# Tuning a minibinder against a Blautia Ig-like domain

A phenylalanine sits on a short helix in our target, an Ig-like domain-containing protein from Blautia, with an isoleucine beside it and two tyrosines and an arginine nearby. An 80-residue minibinder is modelled against this patch. Every structure and every shift in binding described here comes from computation, not experiment.

Target: MYRCIVTDINGDVLTSESCLISYPVSFAITAQPESKIEAEDGDTITLKVEASGSGLTYQWQYSVDGGKNWNNMSSAMGKKNSFSTIMNSIFNGRLYCCIVTDASGETLISETCKIGYSVNAENALAS

Starting binder: MEFEFEVDDLRIRFFVDGNGEPYLFIRRGDESYVVPASEIFSDMPESEWRRIMATSETNPEMFVEIIAQLVPDFLKKLRQ

Backbone model:
Amino acid sequence: MYRCIVTDINGDVLTSESCLISYPVSFAITAQPESKIEAEDGDTITLKVEASGSGLTYQWQYSVDGGKNWNNMSSAMGKKNSFSTIMNSIFNGRLYCCIVTDASGETLISETCKIGYSVNAENALAS
Amino acid sequence: MEFEFEVDDLRIRFFVDGNGEPYLFIRRGDESYVVPASEIFSDMPESEWRRIMATSETNPEMFVEIIAQLVPDFLKKLRQ
């Protein structure tokens, strides 16, 4: 015999008389970023993650070496669930992922998104 | 115009001098660098960096993040 307690991200609490399990919204990544984004030079591209849970915070990271080392995106934009950038030759081939943290300090890491030029443009810039 | 942000242990300020030239002031502890913003883009064609520079007025948050992603590679080149 249990009472159920449900708390949302705003701290609103619902309690049932027959269930006592305190479960906020389940902490999960509910939509992963695209695995690959191909764009032309100068295009605005947007990377996005969606998650459920309480008190969520986000930290995007990028890798310039195929995922061996990761750097935090330090600006306010890099700490939102989505960010946009301008496709350029220096960013071509970079990897991105997002660390999501809930109110308890638990973390989840998104799948990786690779950005790059479309097929022919990527080959020309690499040469 | 002027933005200030951090990348790892770097404190970075983007600013335009009295002649209208854009610069970055980069500080790490006791080390500091002042470089023209164009040096950050030195491996990038003019058309690409001009588009990025234009975002400083239209989408300054995106501009700051683009610069923040370029600075670590630039500093690595300086140490060579």

Each round mutates the incumbent, the best binder so far, and compares the variant with it.

1. Should Glu6His with Asp43Asn be considered a gain-of-binding variant? No, predicted binding is about neutral. Glu6, on the binder's first strand, only grazes the target's Ser74, while Asp43, on its first helix, brushes the target's Ser89 and Ile90. Neither replacement makes a steady contact, and the binder's Glu48 stops packing on Ser89. These two fringe charges seem dispensable, and the starting design stays.

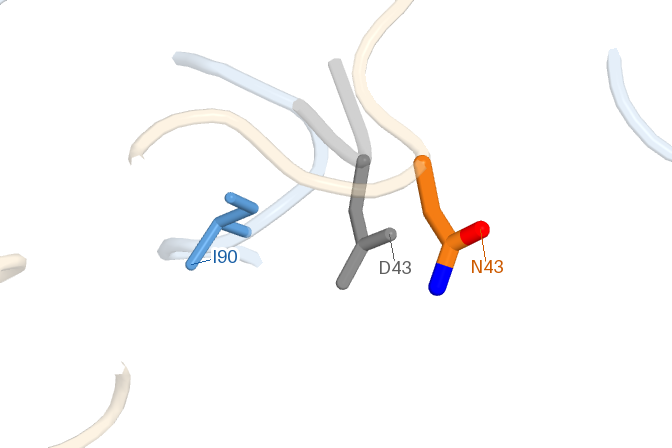
Asp43Asn near the target's Ile90, with the old side chain gray, the new one orange and the target blue, as in all the close-ups. Dashes in these pictures mark polar contacts in a single prediction; a bond that most other predictions lack is treated as absent in the text.

2. Where does the Val7Ile, Glu61Asp and Gln69Glu variant land relative to the incumbent? Far below it in the prediction. Val7 only skims the target's Ser74, but the other two anchor helix 3. Glu61 forms a salt bridge with the target's Lys80 and contacts Met77, while Gln69 lies against the target's Tyr62 and Phe91 and hydrogen-bonds to Arg94 and Tyr96. The variant cannot be placed reliably. Shortening one anchor or charging the other could be responsible.

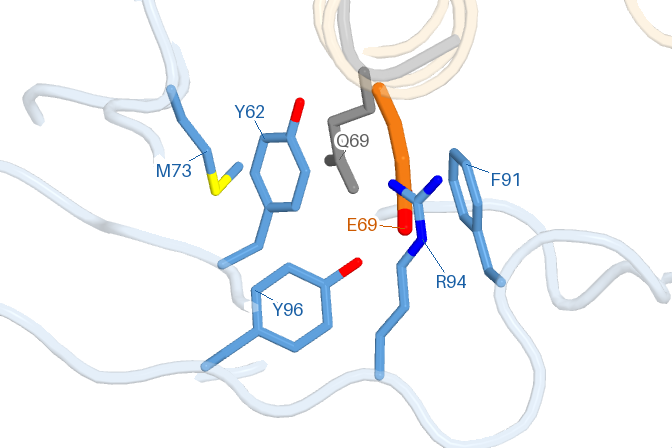
Gln69Glu, laid onto the earlier pose, among the target's Tyr62, Met73, Phe91, Arg94 and Tyr96.

3. Is the combination of Glu48Arg, Glu65Leu and Ile66Val an upgrade? No, it is a large predicted downgrade. Glu48, on helix 2, sits near the target's like-charged Asp41 but also hydrogen-bonds to Ser89. On helix 3, Glu65 hydrogen-bonds to the target's Ser75, and Ile66 rests on its Ile86 and Phe91. No convincing binding mode emerges. Arginine might suit Asp41, but leucine cannot make glutamate's side-chain hydrogen bonds and valine offers less greasy surface, so the blame cannot be assigned.

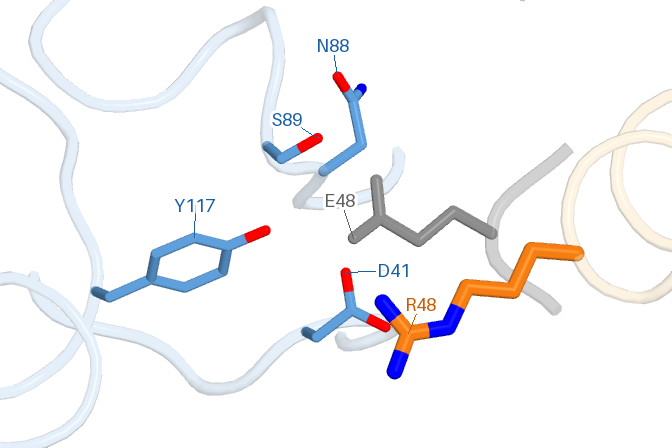
Glu48Arg, laid onto the earlier pose, with the target's Asp41, Asn88, Ser89 and Tyr117.

4. Do Asp43Glu and Ile52Met together gain binding? No, they are predicted to lose it. The longer Glu43 packs on the target's Ile90, and position 52, on helix 2, moves from the target's Asn88 to Ile86. Meanwhile the binder's Gln69 loses its hydrogen bond to Tyr96, and its Arg51 and Thr55 slip off the target's Gly42 and Ile86. The new contacts may come at the expense of the wider fit.

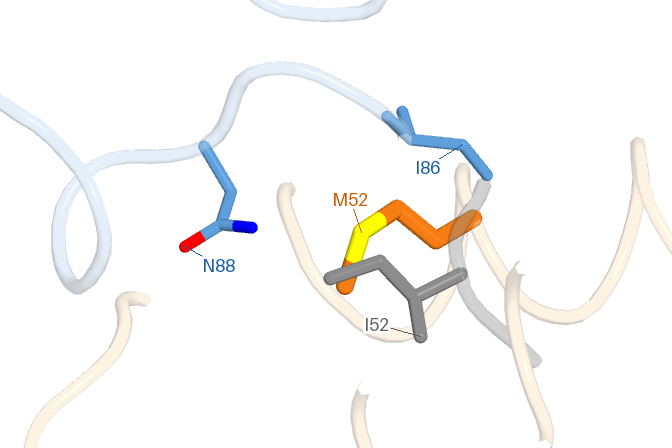
Ile52Met beside the target's Ile86 and Asn88.

5. Where does Met62Ser land? Far below the incumbent in predicted binding. Met62 extends from helix 3 across the target's Met77, Ser84, Thr85 and Ile86. With serine there, the model finds no dependable placement for the binder. A small polar group probably leaves bare a surface that the long, flexible, nonpolar methionine covers well.

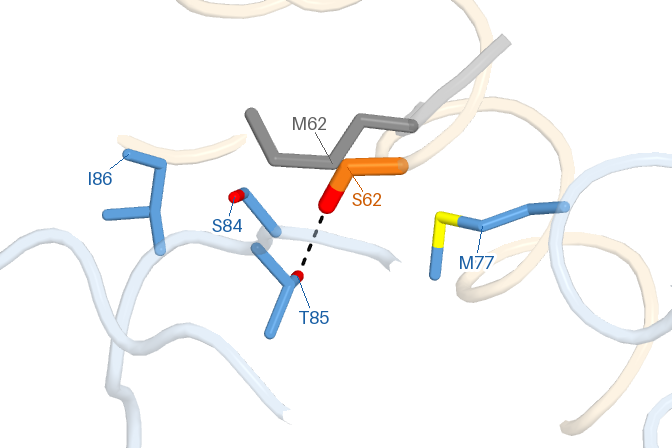
Met62Ser with the target's Met77, Ser84, Thr85 and Ile86.

6. Is Leu70Val an upgrade? Yes, a predicted upgrade. Leu70, on helix 3, packs on the target's Ile90 and Phe91, whereas valine keeps only Ile90. Elsewhere, the binder's Asp8 gains a hydrogen bond to Ser74 and its Phe41 settles on Ile90, though its Thr55 leaves Ile86. A smaller nonpolar side chain may let the binder seat itself better. This variant becomes the incumbent.

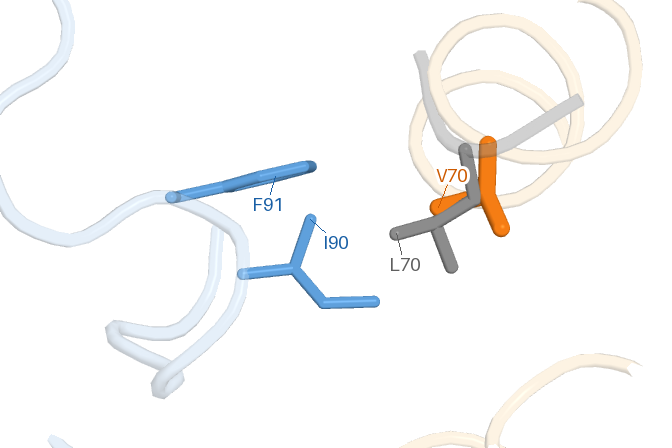
Leu70Val next to the target's Ile90 and Phe91.

7. Should Arg51Asn count as a gain-of-binding variant? No, it loses a great deal of predicted binding. Arg51 reaches from helix 2 to form a salt bridge with the target's Asp41 and pack on Gly42. The short, neutral asparagine merely grazes Gly42 and Ile86, and the binder's Ile52 and Ile66 come off Ile86 as Thr55 returns to it. Arginine's charge and reach likely secure this edge.

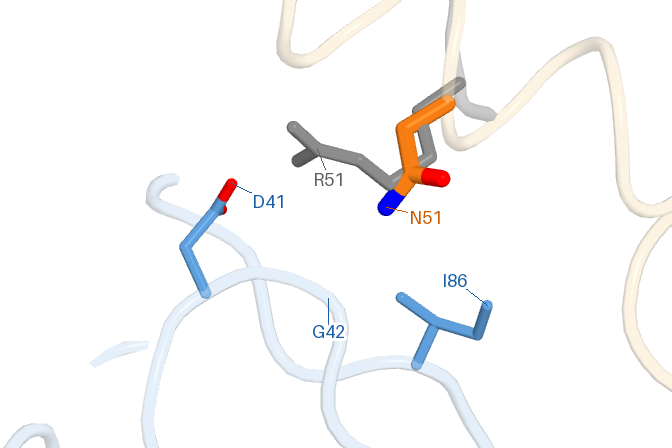
Arg51Asn with the target's Asp41, Gly42 and Ile86.

8. Where does Phe3Val with Ser47Arg and Pro72His land? Below the incumbent, the model says. None of the original residues touches the target steadily, and neither does Val3 on strand 1. Arg47, on helix 2, brushes the target's Asp41, and His72, on helix 3, hydrogen-bonds to its Ser74. The binder gains contacts with Met77 but gives up packing on Ile90, Ile86 and Ser84, so the new hydrogen bond is only part of a mixed trade.

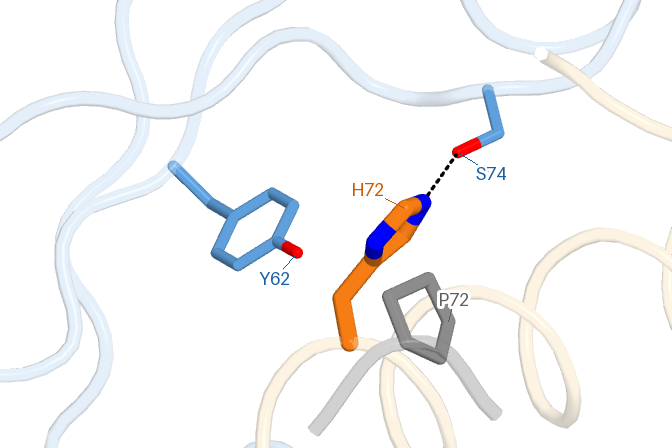
Pro72His near the target's Tyr62 and Ser74.

9. Is Phe3Val with Glu61Asp and Pro72His an upgrade? No, the computed downgrade is large. Val3 again has no steady target contact, and His72 only skims the target's Ser74. Asp61 loses the salt bridge to the target's Lys80 and the packing on Met77, plausibly because it is a carbon shorter than glutamate. Its share of the loss cannot be separated from that of the other mutations.

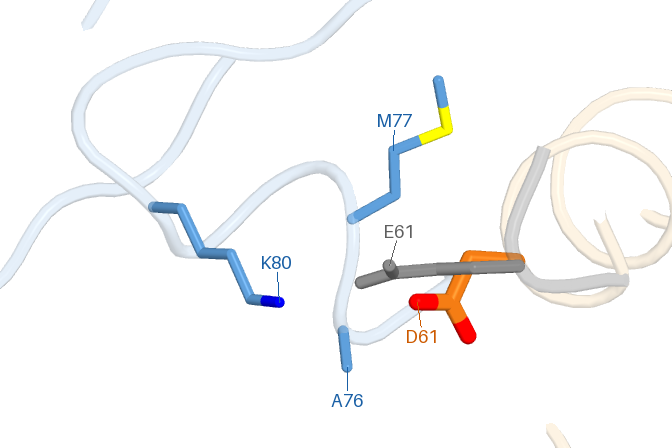
Glu61Asp with the target's Ala76, Met77 and Lys80.

10. Does Pro72His gain binding on its own? No, predicted binding falls. Proline has no steady contact, and histidine just brushes the target's Tyr62 and Ser74. The binder's Glu65 gains a hydrogen bond to the Ser74 backbone, but its Ile52 and Ile66 leave Ile86 and its Glu61 stops packing on Met77. In this background, replacing the proline may shift helix 3 unhelpfully.

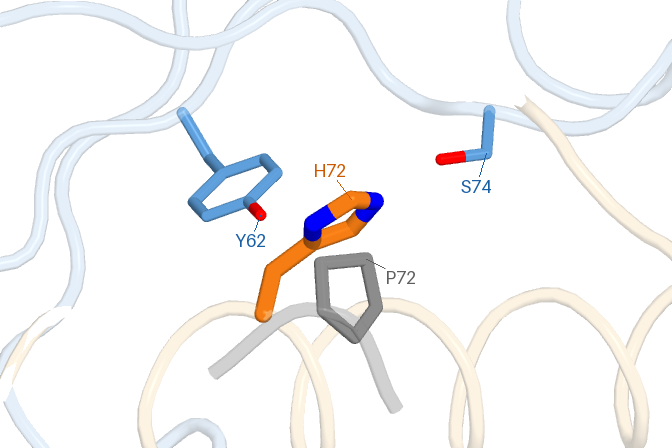
Pro72His with the target's Tyr62 and Ser74.

11. Where does Gln69Leu land? Far below the incumbent, as modelled. Gln69 packs on the target's Tyr62 and Phe91 while its amide hydrogen-bonds to Arg94 and Tyr96. The leucine variant yields no trustworthy complex. Leucine could in principle lie against the rings, but it has no polar tip, which suggests the hydrogen bonds matter here.

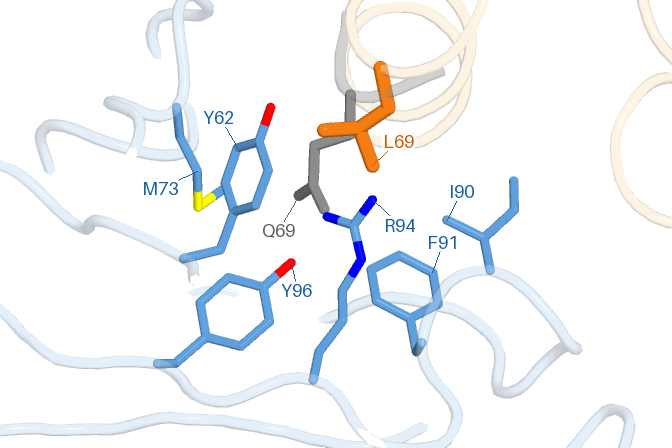
Gln69Leu among the target's Tyr62, Met73, Ile90, Phe91, Arg94 and Tyr96.

12. Is the set of Phe41Leu, Glu61Lys and Met62Trp an upgrade? No, it is a steep predicted downgrade. In the incumbent, Phe41 on helix 1 touches the target's Ile90, Glu61 pairs with its Lys80, and Met62 covers its Ser84, Thr85 and Ile86. The variant's position on the target is uncertain. Lysine facing lysine, a bulky tryptophan and the loss of an aromatic ring are all possible causes.

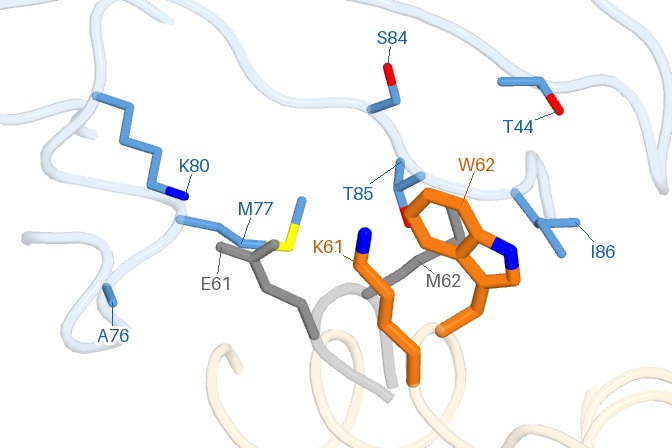
Met62Trp and Glu61Lys with the target's Thr44, Ala76, Met77, Lys80, Ser84, Thr85 and Ile86.

13. Should Asp43Ile with Ser47Arg and Pro72His be considered a gain-of-binding variant? Yes, it is predicted to gain binding. Position 43 has no steady contact before or after, Arg47 grazes the target's Asp41, and His72 grazes its Tyr62 and Ser74. The binder picks up contacts with Ser74, Ser75 and Met77 while shedding some with Ile90 and Asp41. Dropping an acid and adding a base may suit the nearby Asp41, but no single mutation can take the credit. All three carry forward, including the histidine that fared worse alone.

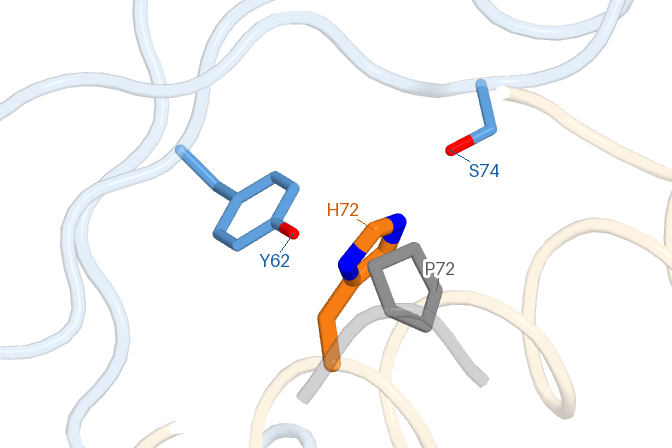
Pro72His beside the target's Tyr62 and Ser74.

14. Where does Met44Leu with Lys76Ala land? Above the incumbent in predicted binding. In the loop after helix 1, Met44 only brushes the target's Asn88 and Ser89, whereas leucine packs on Asn88. On helix 3, alanine gives up Lys76's faint contact with the target's Val64 and Asp65. The binder's Glu61 also gains packing on the target's Ala76, while contacts with Gly42 and Ile90 are lost. A snugger loop may help, though either mutation could be responsible. Both are kept.

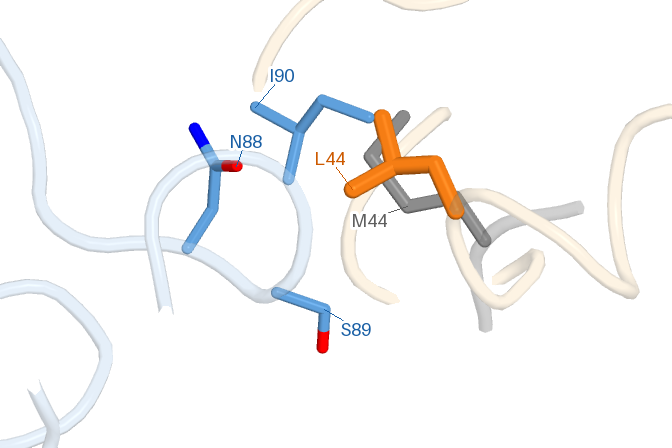
Met44Leu with the target's Asn88, Ser89 and Ile90.

15. Is Phe3Val alone an upgrade? No, it is a large predicted downgrade. Neither side chain touches the target steadily, so direct contacts do not explain it. The binder's Asp8 lets go of the target's Ser74, and its Glu61 loses a backbone hydrogen bond to Ser75. Perhaps the phenylalanine supports the binder's own fold, holding those residues in place.

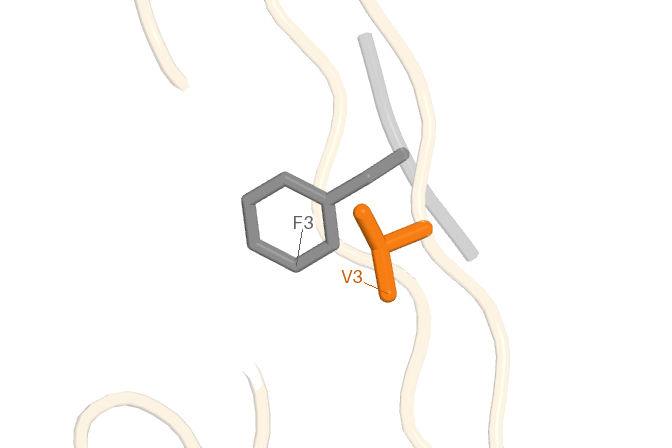
Phe3Val, with the old binder laid onto the new pose and no target residue close enough to draw.

16. Does Phe25Leu gain binding? No, the prediction is roughly neutral. This position, on strand 3, has no steady target contact with either side chain. Leucine keeps it nonpolar, which apparently suffices, and the incumbent stays.

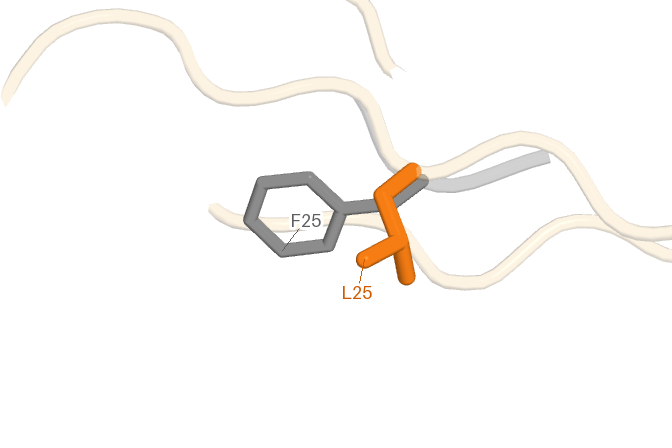
Phe25Leu, with no target residue close enough to draw.

17. Where does Phe3Val with Glu61Asp land? Far below the incumbent in the model. Val3 makes no steady contact. Asp61 keeps the backbone hydrogen bond to the target's Ser75 but loses its Lys80 and Ala76, and the binder's Asp8 again leaves Ser74. Since Phe3Val alone causes a large drop, the cost of the shorter acid remains unclear.

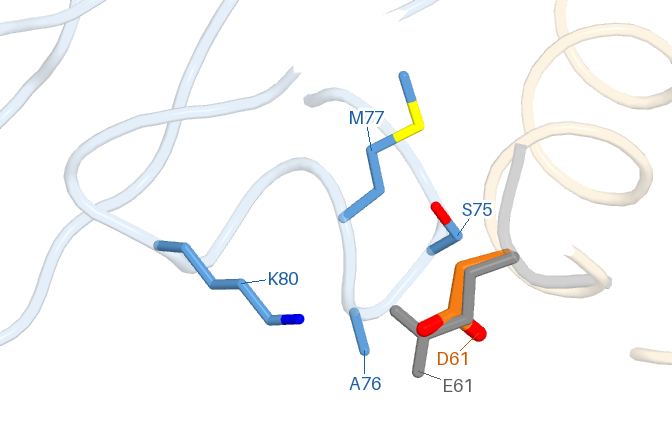
Glu61Asp with the target's Ser75, Ala76, Met77 and Lys80.

The best design is the one from round 14, carrying Asp43Ile, Met44Leu, Ser47Arg, Leu70Val, Pro72His and Lys76Ala. It is predicted to bind far better than the start, with a confidently modelled interface.

Final binder: MEFEFEVDDLRIRFFVDGNGEPYLFIRRGDESYVVPASEIFSILPEREWRRIMATSETNPEMFVEIIAQVVHDFLAKLRQ

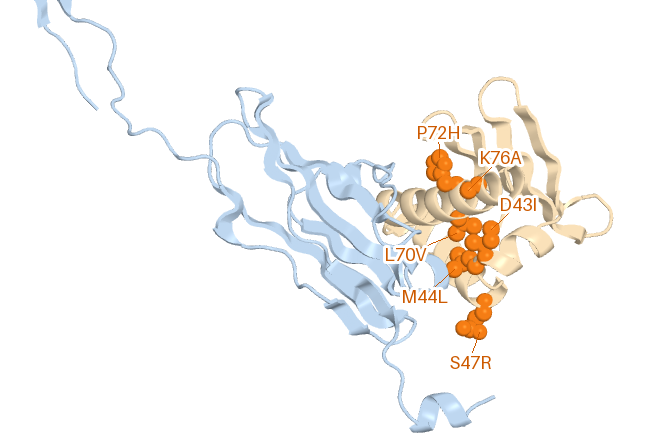
The final complex, with the target pale blue, the binder pale orange and the side chains that differ from the start as orange spheres.

So what does this target want? The predictions favor an interface carried by the binder's helix 3. They call for a long, flexible, nonpolar Met62 over the target's Met77, Thr85 and Ile86, a Gln69 that hydrogen-bonds to Arg94 and Tyr96, and a compact Val70 on Ile90. The final model also pairs the binder's Glu61 with Lys80, Glu65 with Ser75, Ile66 with Phe91 and Asp73 with Arg94, though no round tests these individually.

On helix 2, the predictions favor a long, positive Arg51 facing the target's Asp41. In the final model the binder's Arg47 joins it in a second salt bridge, while its Glu48 hydrogen-bonds to Ser89. At the edges, the binder's Leu44 rests on Asn88, and its Val7 and Asp8 meet Ser74.

The changes to avoid, as modelled, are a small polar residue at binder position 62, a purely nonpolar one at 69 and a short neutral one at 51. Trimming Phe3 to valine is also disfavored, even though that side chain has no steady contact with the target.